A nanobody against a DUF3244 domain-containing protein from Aequorivita

A methionine, its flexible, sulfur-bearing side chain projecting from a strand, marks the site on this Aequorivita DUF3244 domain-containing protein. Leucines, a glutamine and a lysine lie nearby, and the starting nanobody meets them with both its framework and its CDR loops.

Target sequence: MKKLLTLIAFLLVSFVYGQENNNTDYSSTISMEPSEVSSSALLNFEFSDASTIKYIISRNDIDVSTKEISKNEGLQMVKADFSFLENGTYEIRFLIDEVEVKKIAFRKI

Starting nanobody: EVQLQASGGGFVQPGGSLRLSCAASGATLSDYIVGWFRQAPGKEREFVSAITDGDDPDHYYADSVKGRFTISRDNSKNTVYLQMNSLRAEDTATYYCAWFEDTQSYPPKSYWGQGTQVTVSS

Predicted complex (target, then binder):
Amino acid sequence: MKKLLTLIAFLLVSFVYGQENNNTDYSSTISMEPSEVSSSALLNFEFSDASTIKYIISRNDIDVSTKEISKNEGLQMVKADFSFLENGTYEIRFLIDEVEVKKIAFRKI
Amino acid sequence: EVQLQASGGGFVQPGGSLRLSCAASGATLSDYIVGWFRQAPGKEREFVSAITDGDDPDHYYADSVKGRFTISRDNSKNTVYLQMNSLRAEDTATYYCAWFEDTQSYPPKSYWGQGTQVTVSS
Repeated sequence: MKKLLTLIAFLLVSFVYGQENNNTDYSSTISMEPSEVSSSALLNFEFSDASTIKYIISRNDIDVSTKEISKNEGLQMVKADFSFLENGTYEIRFLIDEVEVKKIAFRKI
Repeated sequence: EVQLQASGGGFVQPGGSLRLSCAASGATLSDYIVGWFRQAPGKEREFVSAITDGDDPDHYYADSVKGRFTISRDNSKNTVYLQMNSLRAEDTATYYCAWFEDTQSYPPKSYWGQGTQVTVSS
């Protein structure tokens, strides 16, 4: 009985959440190429809203760089210079309105 | 006036090749990041490939096209090309090119060309 009620509640939340969030899914619309970066990476923002996007680069949970990007309406690309990073494994986190909407692991080489 | 014309689409069998062109007037493409995007019916527009500004450009590819597609620029013709090889049914889409200012200091200006249809029939 409780397992069925829990499943029903989960399905209802998922349905309601999907309906209210049928606009841009930021996590699927933000990407970076390549995953092994020698100097620069291309950041893709494949959503229509104009936004201020913050990205934070960290290594071992220590923030090493923070930048803001002013995005216009429509799809947009931005070249990001990572030449200042030491070689190693990093994470880049993207924030819109101070909410983390995407996290991507990459290597600086 | 700025114009950006995508062309070279068509009907092709799986495994075939097409070359798309993105020709500009009113703007020098080597001053901008130029990207190819595609949209299939019922799907969101997605990134395909990009070439950066300057004399030593970088080249970027979505994972789904790496090894099959090649982006290049001919500055004498003010044209960016997308060579598409080993085409698959899932490559069927309207392809768009666009340019973007290479900046993070202010909202970059951009301009979008008309699309060209690529159909890969099985």

All structures are predictions, and every effect comes from comparing modelled interfaces rather than from measurement. Numbering is sequential along each chain, not by an antibody scheme. Residues belong to the binder unless assigned to the target, and the parent is the best design so far.

Design 1. The mutation p.Thr52Asp replaces a CDR2 threonine that rests against target Lys79. Following this change, the binder is predicted to bind more tightly. Asp52 keeps the contact and adds a salt bridge, and neighbouring Asp53 also pairs with the lysine, while Tyr60 loses a hydrogen bond to the backbone of target Ser40. Supplying the lysine with acidic partners probably explains the gain. This design becomes the parent.

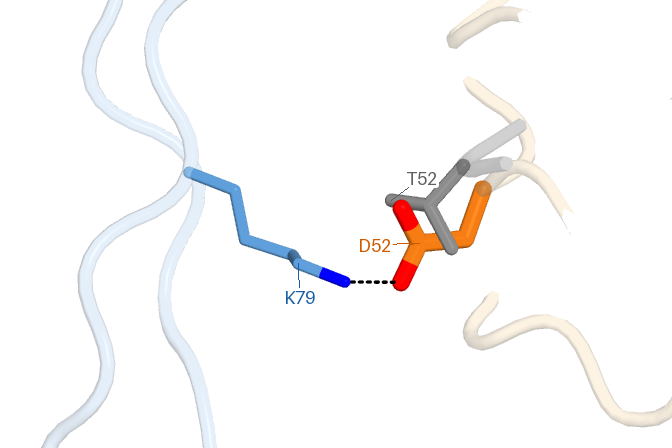
The site of p.Thr52Asp, with the old side chain in gray, the new one in orange and target Lys79 in blue. Dashes in these pictures mark polar contacts in a single prediction; the text goes by what most predictions agree on, which may be fewer bonds.

Design 2. Here p.Tyr32Gly removes a CDR1 ring with no lasting contact, p.Asp58Glu lengthens a CDR2 acid that grazes target Ser39 and Ser40, and p.Phe100Lys replaces a CDR3 ring lying against target Gln76 and Met77. When these enter the parent, predicted binding improves greatly. Lys100 hydrogen-bonds to target Gln76 and the backbone of target Leu75, Glu58 just reaches target Lys79, and Gly32 stays unengaged. The pose shifts: Arg45 forms a salt bridge with target Glu46, and Tyr60 and Asp63 hydrogen-bond to target Ser40 and Ser35, respectively, though Ile33 leaves target Leu42. The added polar bonds plausibly outweigh the lost contacts, but this comparison cannot apportion credit. All three mutations pass into the new parent.

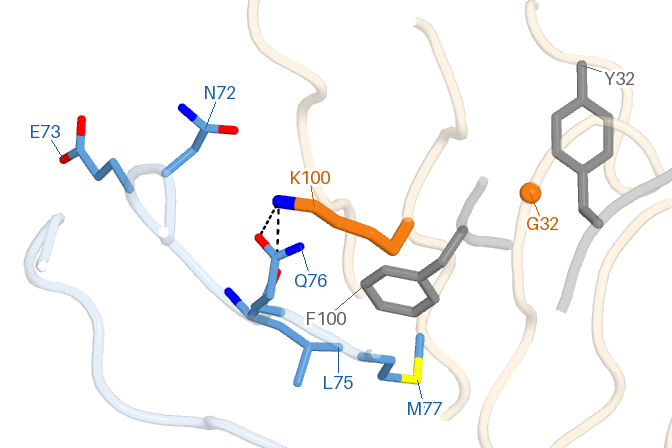
The mutations p.Phe100Lys and p.Tyr32Gly, with target Asn72, Gln76 and Met77.

Design 3. The mutations p.Val34Phe, p.Lys100Phe and p.Pro108Gly alter a valine skimming target Met77, the lysine bonded to target Leu75 and Gln76, and a proline against target Asn72. Under these changes, modelled binding is much worse. Phe100 lies against target Gln76 and Met77, Gly108 makes a backbone hydrogen bond to target Asn72, and Phe34 finds no steady partner. The pose moves and the Arg45 salt bridge breaks, suggesting that the new packing does not repay the lost polar bonds.

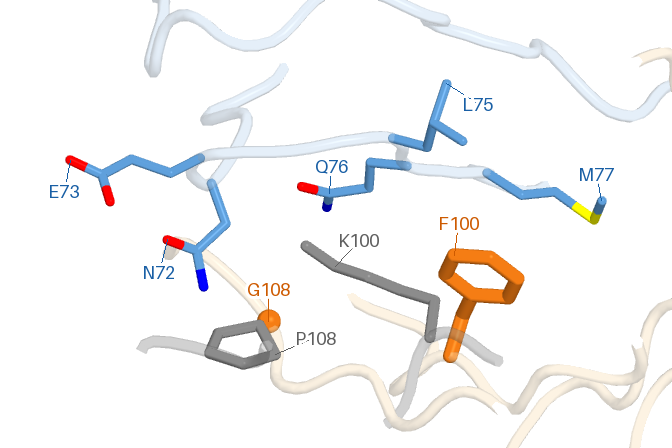
The mutations p.Lys100Phe and p.Pro108Gly, with target Asn72, Leu75 and Gln76.

Design 4. Alone, p.Lys100Phe removes the amine that bonds to target Leu75 and Gln76. The predicted verdict on this variant is a severely impaired binder. The ring contacts target Gln76 and Met77, and Ile33 and Phe47 gain hydrophobic contacts, but Arg45, Tyr60 and Asp63 lose the polar bonds acquired in design 2. This isolates the value of Lys100, whose hydrogen bonds seem to hold the nanobody where those distant pairs can form.

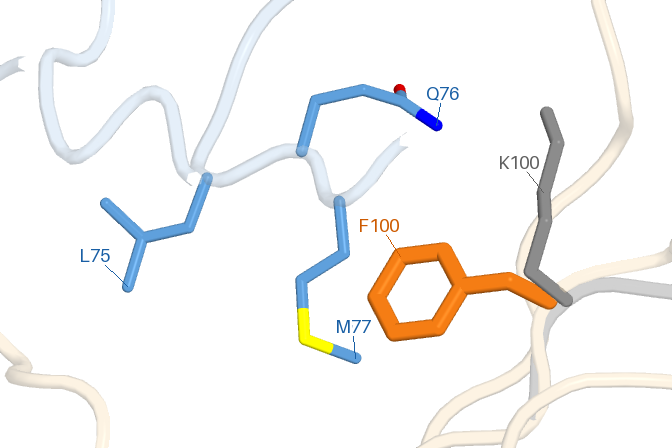
The mutation p.Lys100Phe, with the old binder laid onto the new pose and target Leu75, Gln76 and Met77.

Design 5. The single mutation p.Glu58Thr shortens and neutralizes a side chain in slight contact with target Ser39, Ser40 and Lys79. If the binder takes it on, its predicted engagement is greatly impaired. Thr58 still brushes target Ser40 and Lys79, and Ile33 and Pro108 even gain contacts, so the contacts do not explain the decline. Weaker electrostatic attraction to the lysine is one possibility.

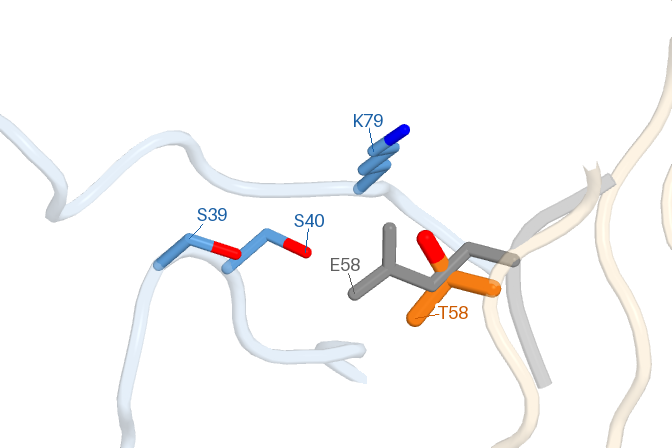
The mutation p.Glu58Thr, with target Ser39, Ser40 and Lys79.

Design 6. This design combines p.Gly35Leu, at a CDR1 glycine grazing target Met77, p.Lys100Ala, at the lysine bonded to target Leu75 and Gln76, and p.Pro107Val, at a proline grazing target Asn72. Following these mutations, the binder is expected to bind far less tightly. No reliable arrangement emerges, so new contacts are unknown. Alanine cannot make the lysine's side-chain hydrogen bonds, and leucine may crowd the methionine.

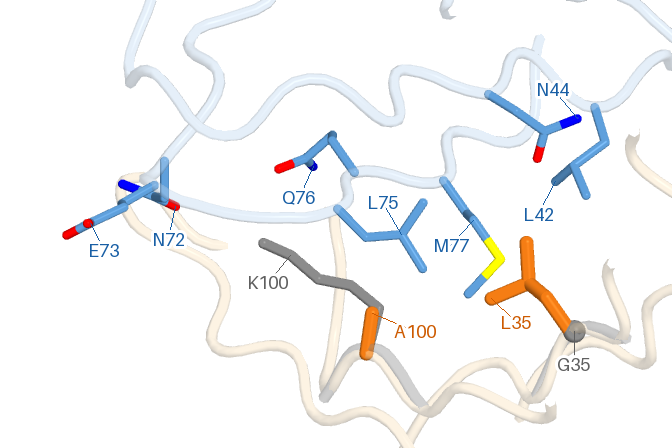
The p.Lys100Ala and p.Gly35Leu sites, laid onto the parent's pose, with target Leu75, Gln76 and Met77.

Design 7. Small residues grow through p.Gly35Ala, p.Ala50Ile and p.Ala98Val. In the parent, Gly35 lightly contacts target Met77, Ala50 target Leu42, and Ala98 target Leu75 and Met77. When these mutations are introduced, computed binding declines steeply, and the pose becomes uncertain. Light contact need not mean spare room: these small residues may let the target's hydrophobic side chains approach closely.

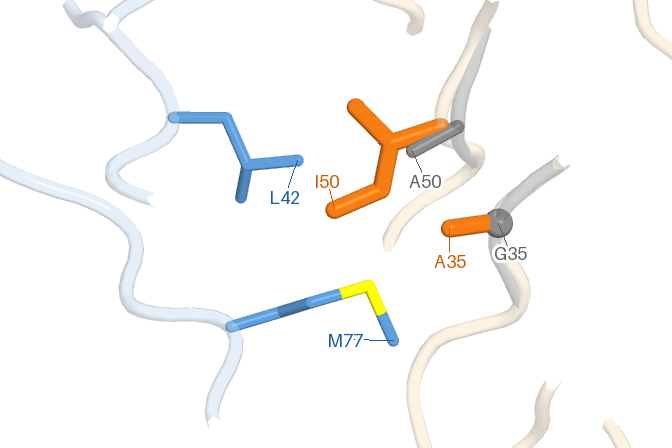
The p.Ala50Ile and p.Gly35Ala sites, laid onto the parent's pose, with target Leu42 and Met77.

Design 8. Within CDR3, p.Lys100Phe replaces the partner of target Leu75 and Gln76, p.Asp102Asn neutralizes an acid without steady contacts, and p.Pro108Gly removes the ring touching target Asn72. Under this combination, predicted binding is far worse. Phe100 again meets target Gln76 and Met77, Asn102 stays unengaged, and Gly108 only skims target Asn72 and Gln76. The pose shifts, costing Tyr60 its bond to target Ser40. Given design 4, losing the lysine could suffice.

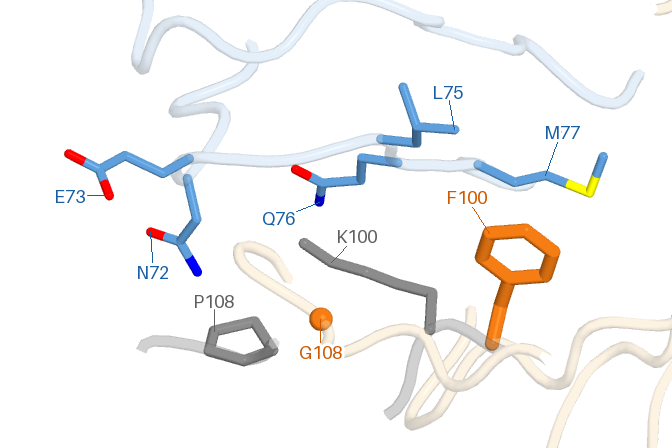
The mutations p.Lys100Phe and p.Pro108Gly, with target Asn72, Gln76 and Met77.

Design 9. The mutations p.Ile33Leu, p.Asp52Asn and p.Pro107Thr affect, respectively, packing against target Met77, the salt bridge to target Lys79 and a faint contact with target Asn72. The computed verdict is a much weaker binder, with no dependable placement. Altered branching beside the methionine and the lost charge may both matter, although each looks conservative.

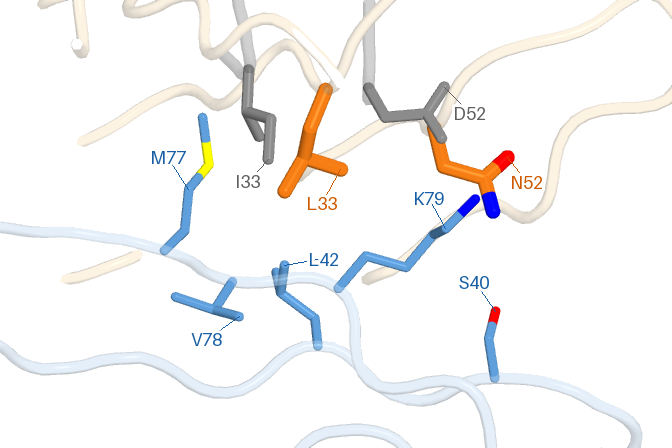
The mutations p.Ile33Leu and p.Asp52Asn, with target Leu42, Met77 and Lys79.

Design 10. Here p.Ile33Met and p.Pro108Lys replace residues resting on target Met77 and Asn72, while p.Ser110Leu replaces a CDR3 serine that touches target Leu75 and hydrogen-bonds to its backbone. If the binder adopts them, its engagement will likely be severely impaired. The model settles on no trustworthy complex. Leucine lacks the serine's hydroxyl, and losing proline may loosen the loop, but neither effect is isolated.

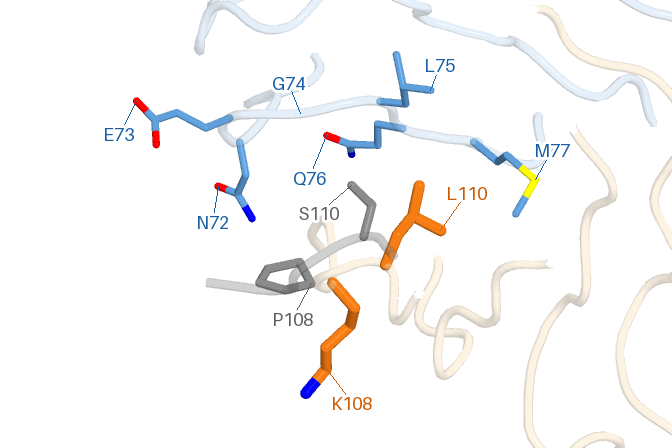
The mutations p.Ser110Leu and p.Pro108Lys, with target Asn72, Gly74 and Leu75.

Design 11. The mutations p.Gly35Leu and p.Ala50Leu enlarge residues that brush target Met77 and Leu42, and p.Asp52Glu extends the acid paired with target Lys79. Following these changes, the binder is predicted to bind much less tightly, and its position is unresolved. Since the charge is retained, crowding is a plausible cause, as in design 7, though the longer acid may also fit poorly.

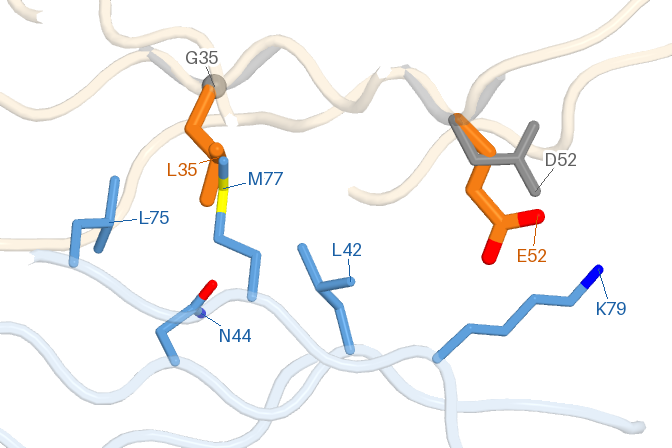
The p.Asp52Glu and p.Gly35Leu sites, laid onto the parent's pose, with target Leu42, Met77 and Lys79.

Design 12. With p.Asp52Arg the charge facing target Lys79 reverses, p.Pro107Tyr enlarges a residue skimming target Asn72, and p.Ser110Ala trims the serine bonded to target Leu75. When these are introduced, modelled binding falls sharply, leaving no credible pose. Repulsion from the lysine, added bulk and a missing hydroxyl are all possible causes.

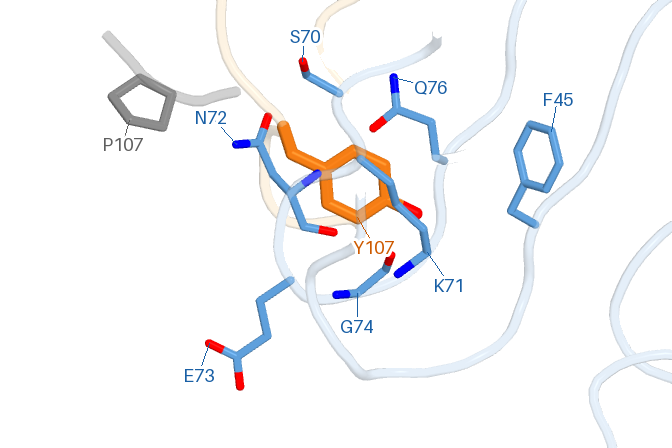
The p.Pro107Tyr site, laid onto the parent's pose, with target Ser70, Lys71 and Asn72.

Design 13. The reversions p.Asp52Thr and p.Lys100Phe replace the partners of target Lys79 and of target Leu75 and Gln76, and p.Thr103Ser alters a residue with no persistent contact. Under these mutations, predicted binding is much worse, and the docking is unreliable. This fits designs 1 and 4, which favor aspartate and lysine over the restored residues.

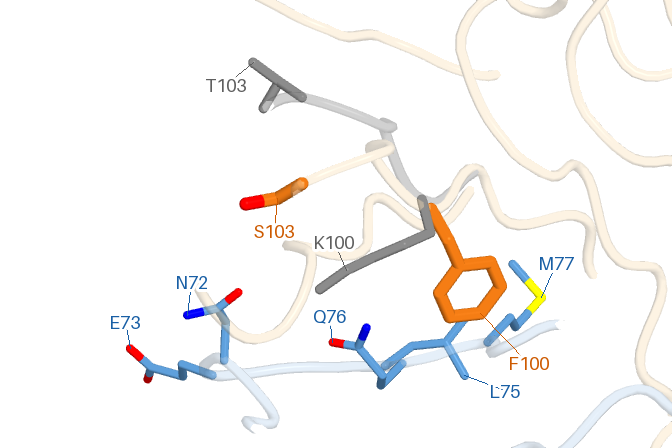
The p.Lys100Phe and p.Thr103Ser sites, laid onto the parent's pose, with target Leu75, Gln76 and Met77.

Design 14. This variant carries p.Gly35Asp and p.Pro107Val, at residues grazing target Met77 and Asn72, plus p.Ser110Asn, at the serine bonded to target Leu75. The predicted verdict is a greatly impaired binder whose orientation is uncertain. Burying a charge beside methionine would be costly, and asparagine may not reproduce the serine's bonding geometry.

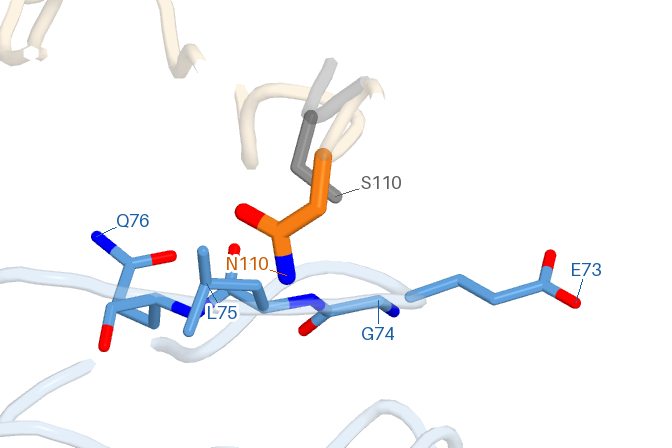
The p.Ser110Asn site, laid onto the parent's pose, with target Gly74, Leu75 and Gln76.

Design 15. The mutations p.Ile33Val and p.Pro108Ala shrink residues against target Met77 and Asn72, while p.Glu58Ile makes the acid near target Ser39, Ser40 and Lys79 hydrophobic. If the binder takes these on, its engagement is expected to weaken greatly. No convincing pose results. Losing Glu58 may be enough, as design 5 suggests, and reduced packing could contribute.

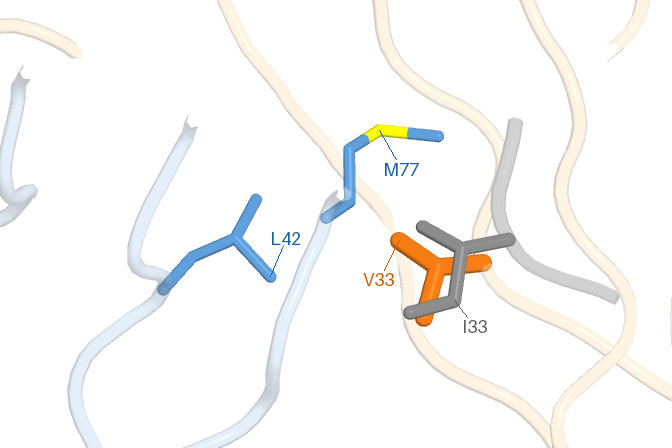
The mutation p.Ile33Val, with target Leu42 and Met77.

Design 16. Here p.Asp52Val removes the acid paired with target Lys79, p.Tyr106Arg replaces a CDR3 ring without steady contacts, and p.Pro107Gln replaces the proline skimming target Asn72. Following these mutations, the binder is predicted to bind more tightly. Val52 has no lasting partner, and Arg106 and Gln107 only brush target Asn72. Glu58, however, now lies against target Lys79 and forms a salt bridge with it. The lysine thus appears to accept an acid from another position, although no single mutation can be credited. All three are retained.

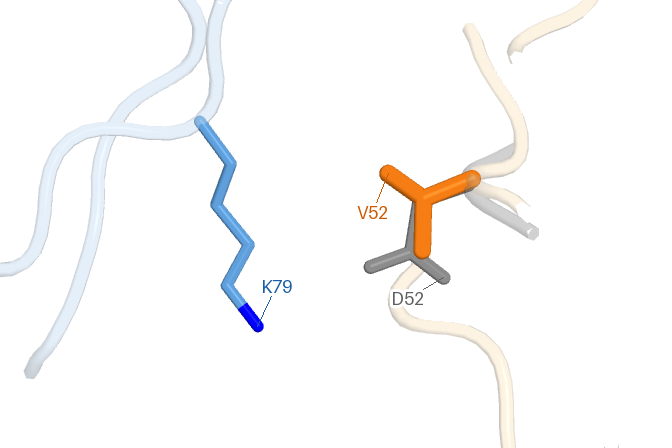
The mutation p.Asp52Val, with target Lys79.

Design 16 is the best overall, with a confidently modelled interface and far better predicted binding than the start. Relative to that start, it carries p.Tyr32Gly, p.Thr52Val, p.Asp58Glu, p.Phe100Lys, p.Tyr106Arg and p.Pro107Gln.

Final nanobody: EVQLQASGGGFVQPGGSLRLSCAASGATLSDGIVGWFRQAPGKEREFVSAIVDGDDPEHYYADSVKGRFTISRDNSKNTVYLQMNSLRAEDTATYYCAWKEDTQSRQPKSYWGQGTQVTVSS

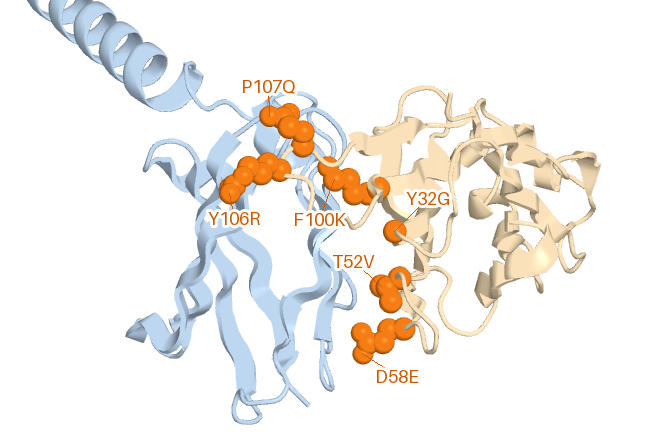
The whole final complex, with the target pale blue, the binder pale orange and side chains that differ from the start as orange spheres.

The predictions favor hydrophobic packing held in register by polar bonds. Ile33, Phe37, Phe47, Tyr60 and Trp112 cover the patch formed by target Leu42, Leu75 and Met77. The best-supported preferences are lysine at binder position 100, bonding to target Gln76 and the backbone of target Leu75, and glutamate at binder position 58, which in the final model reaches target Ser40 and Lys79. That lysine appears to want an acidic partner, though not necessarily at binder position 52. Arg45 pairs with target Glu46, Pro108 rests on target Asn72, and Tyr60, Asp63 and Ser110 hydrogen-bond to target Ser40, Ser35 and Leu75, respectively.

The predictions disfavor phenylalanine at binder position 100 and threonine at 58. More tentatively, because these changes occur only in combinations, they argue against enlarging Gly35, Ala50 or Ala98 and against replacing Ile33, Pro108 or Ser110. At this site, extra hydrophobic contact is not predicted to make up for lost polar anchors.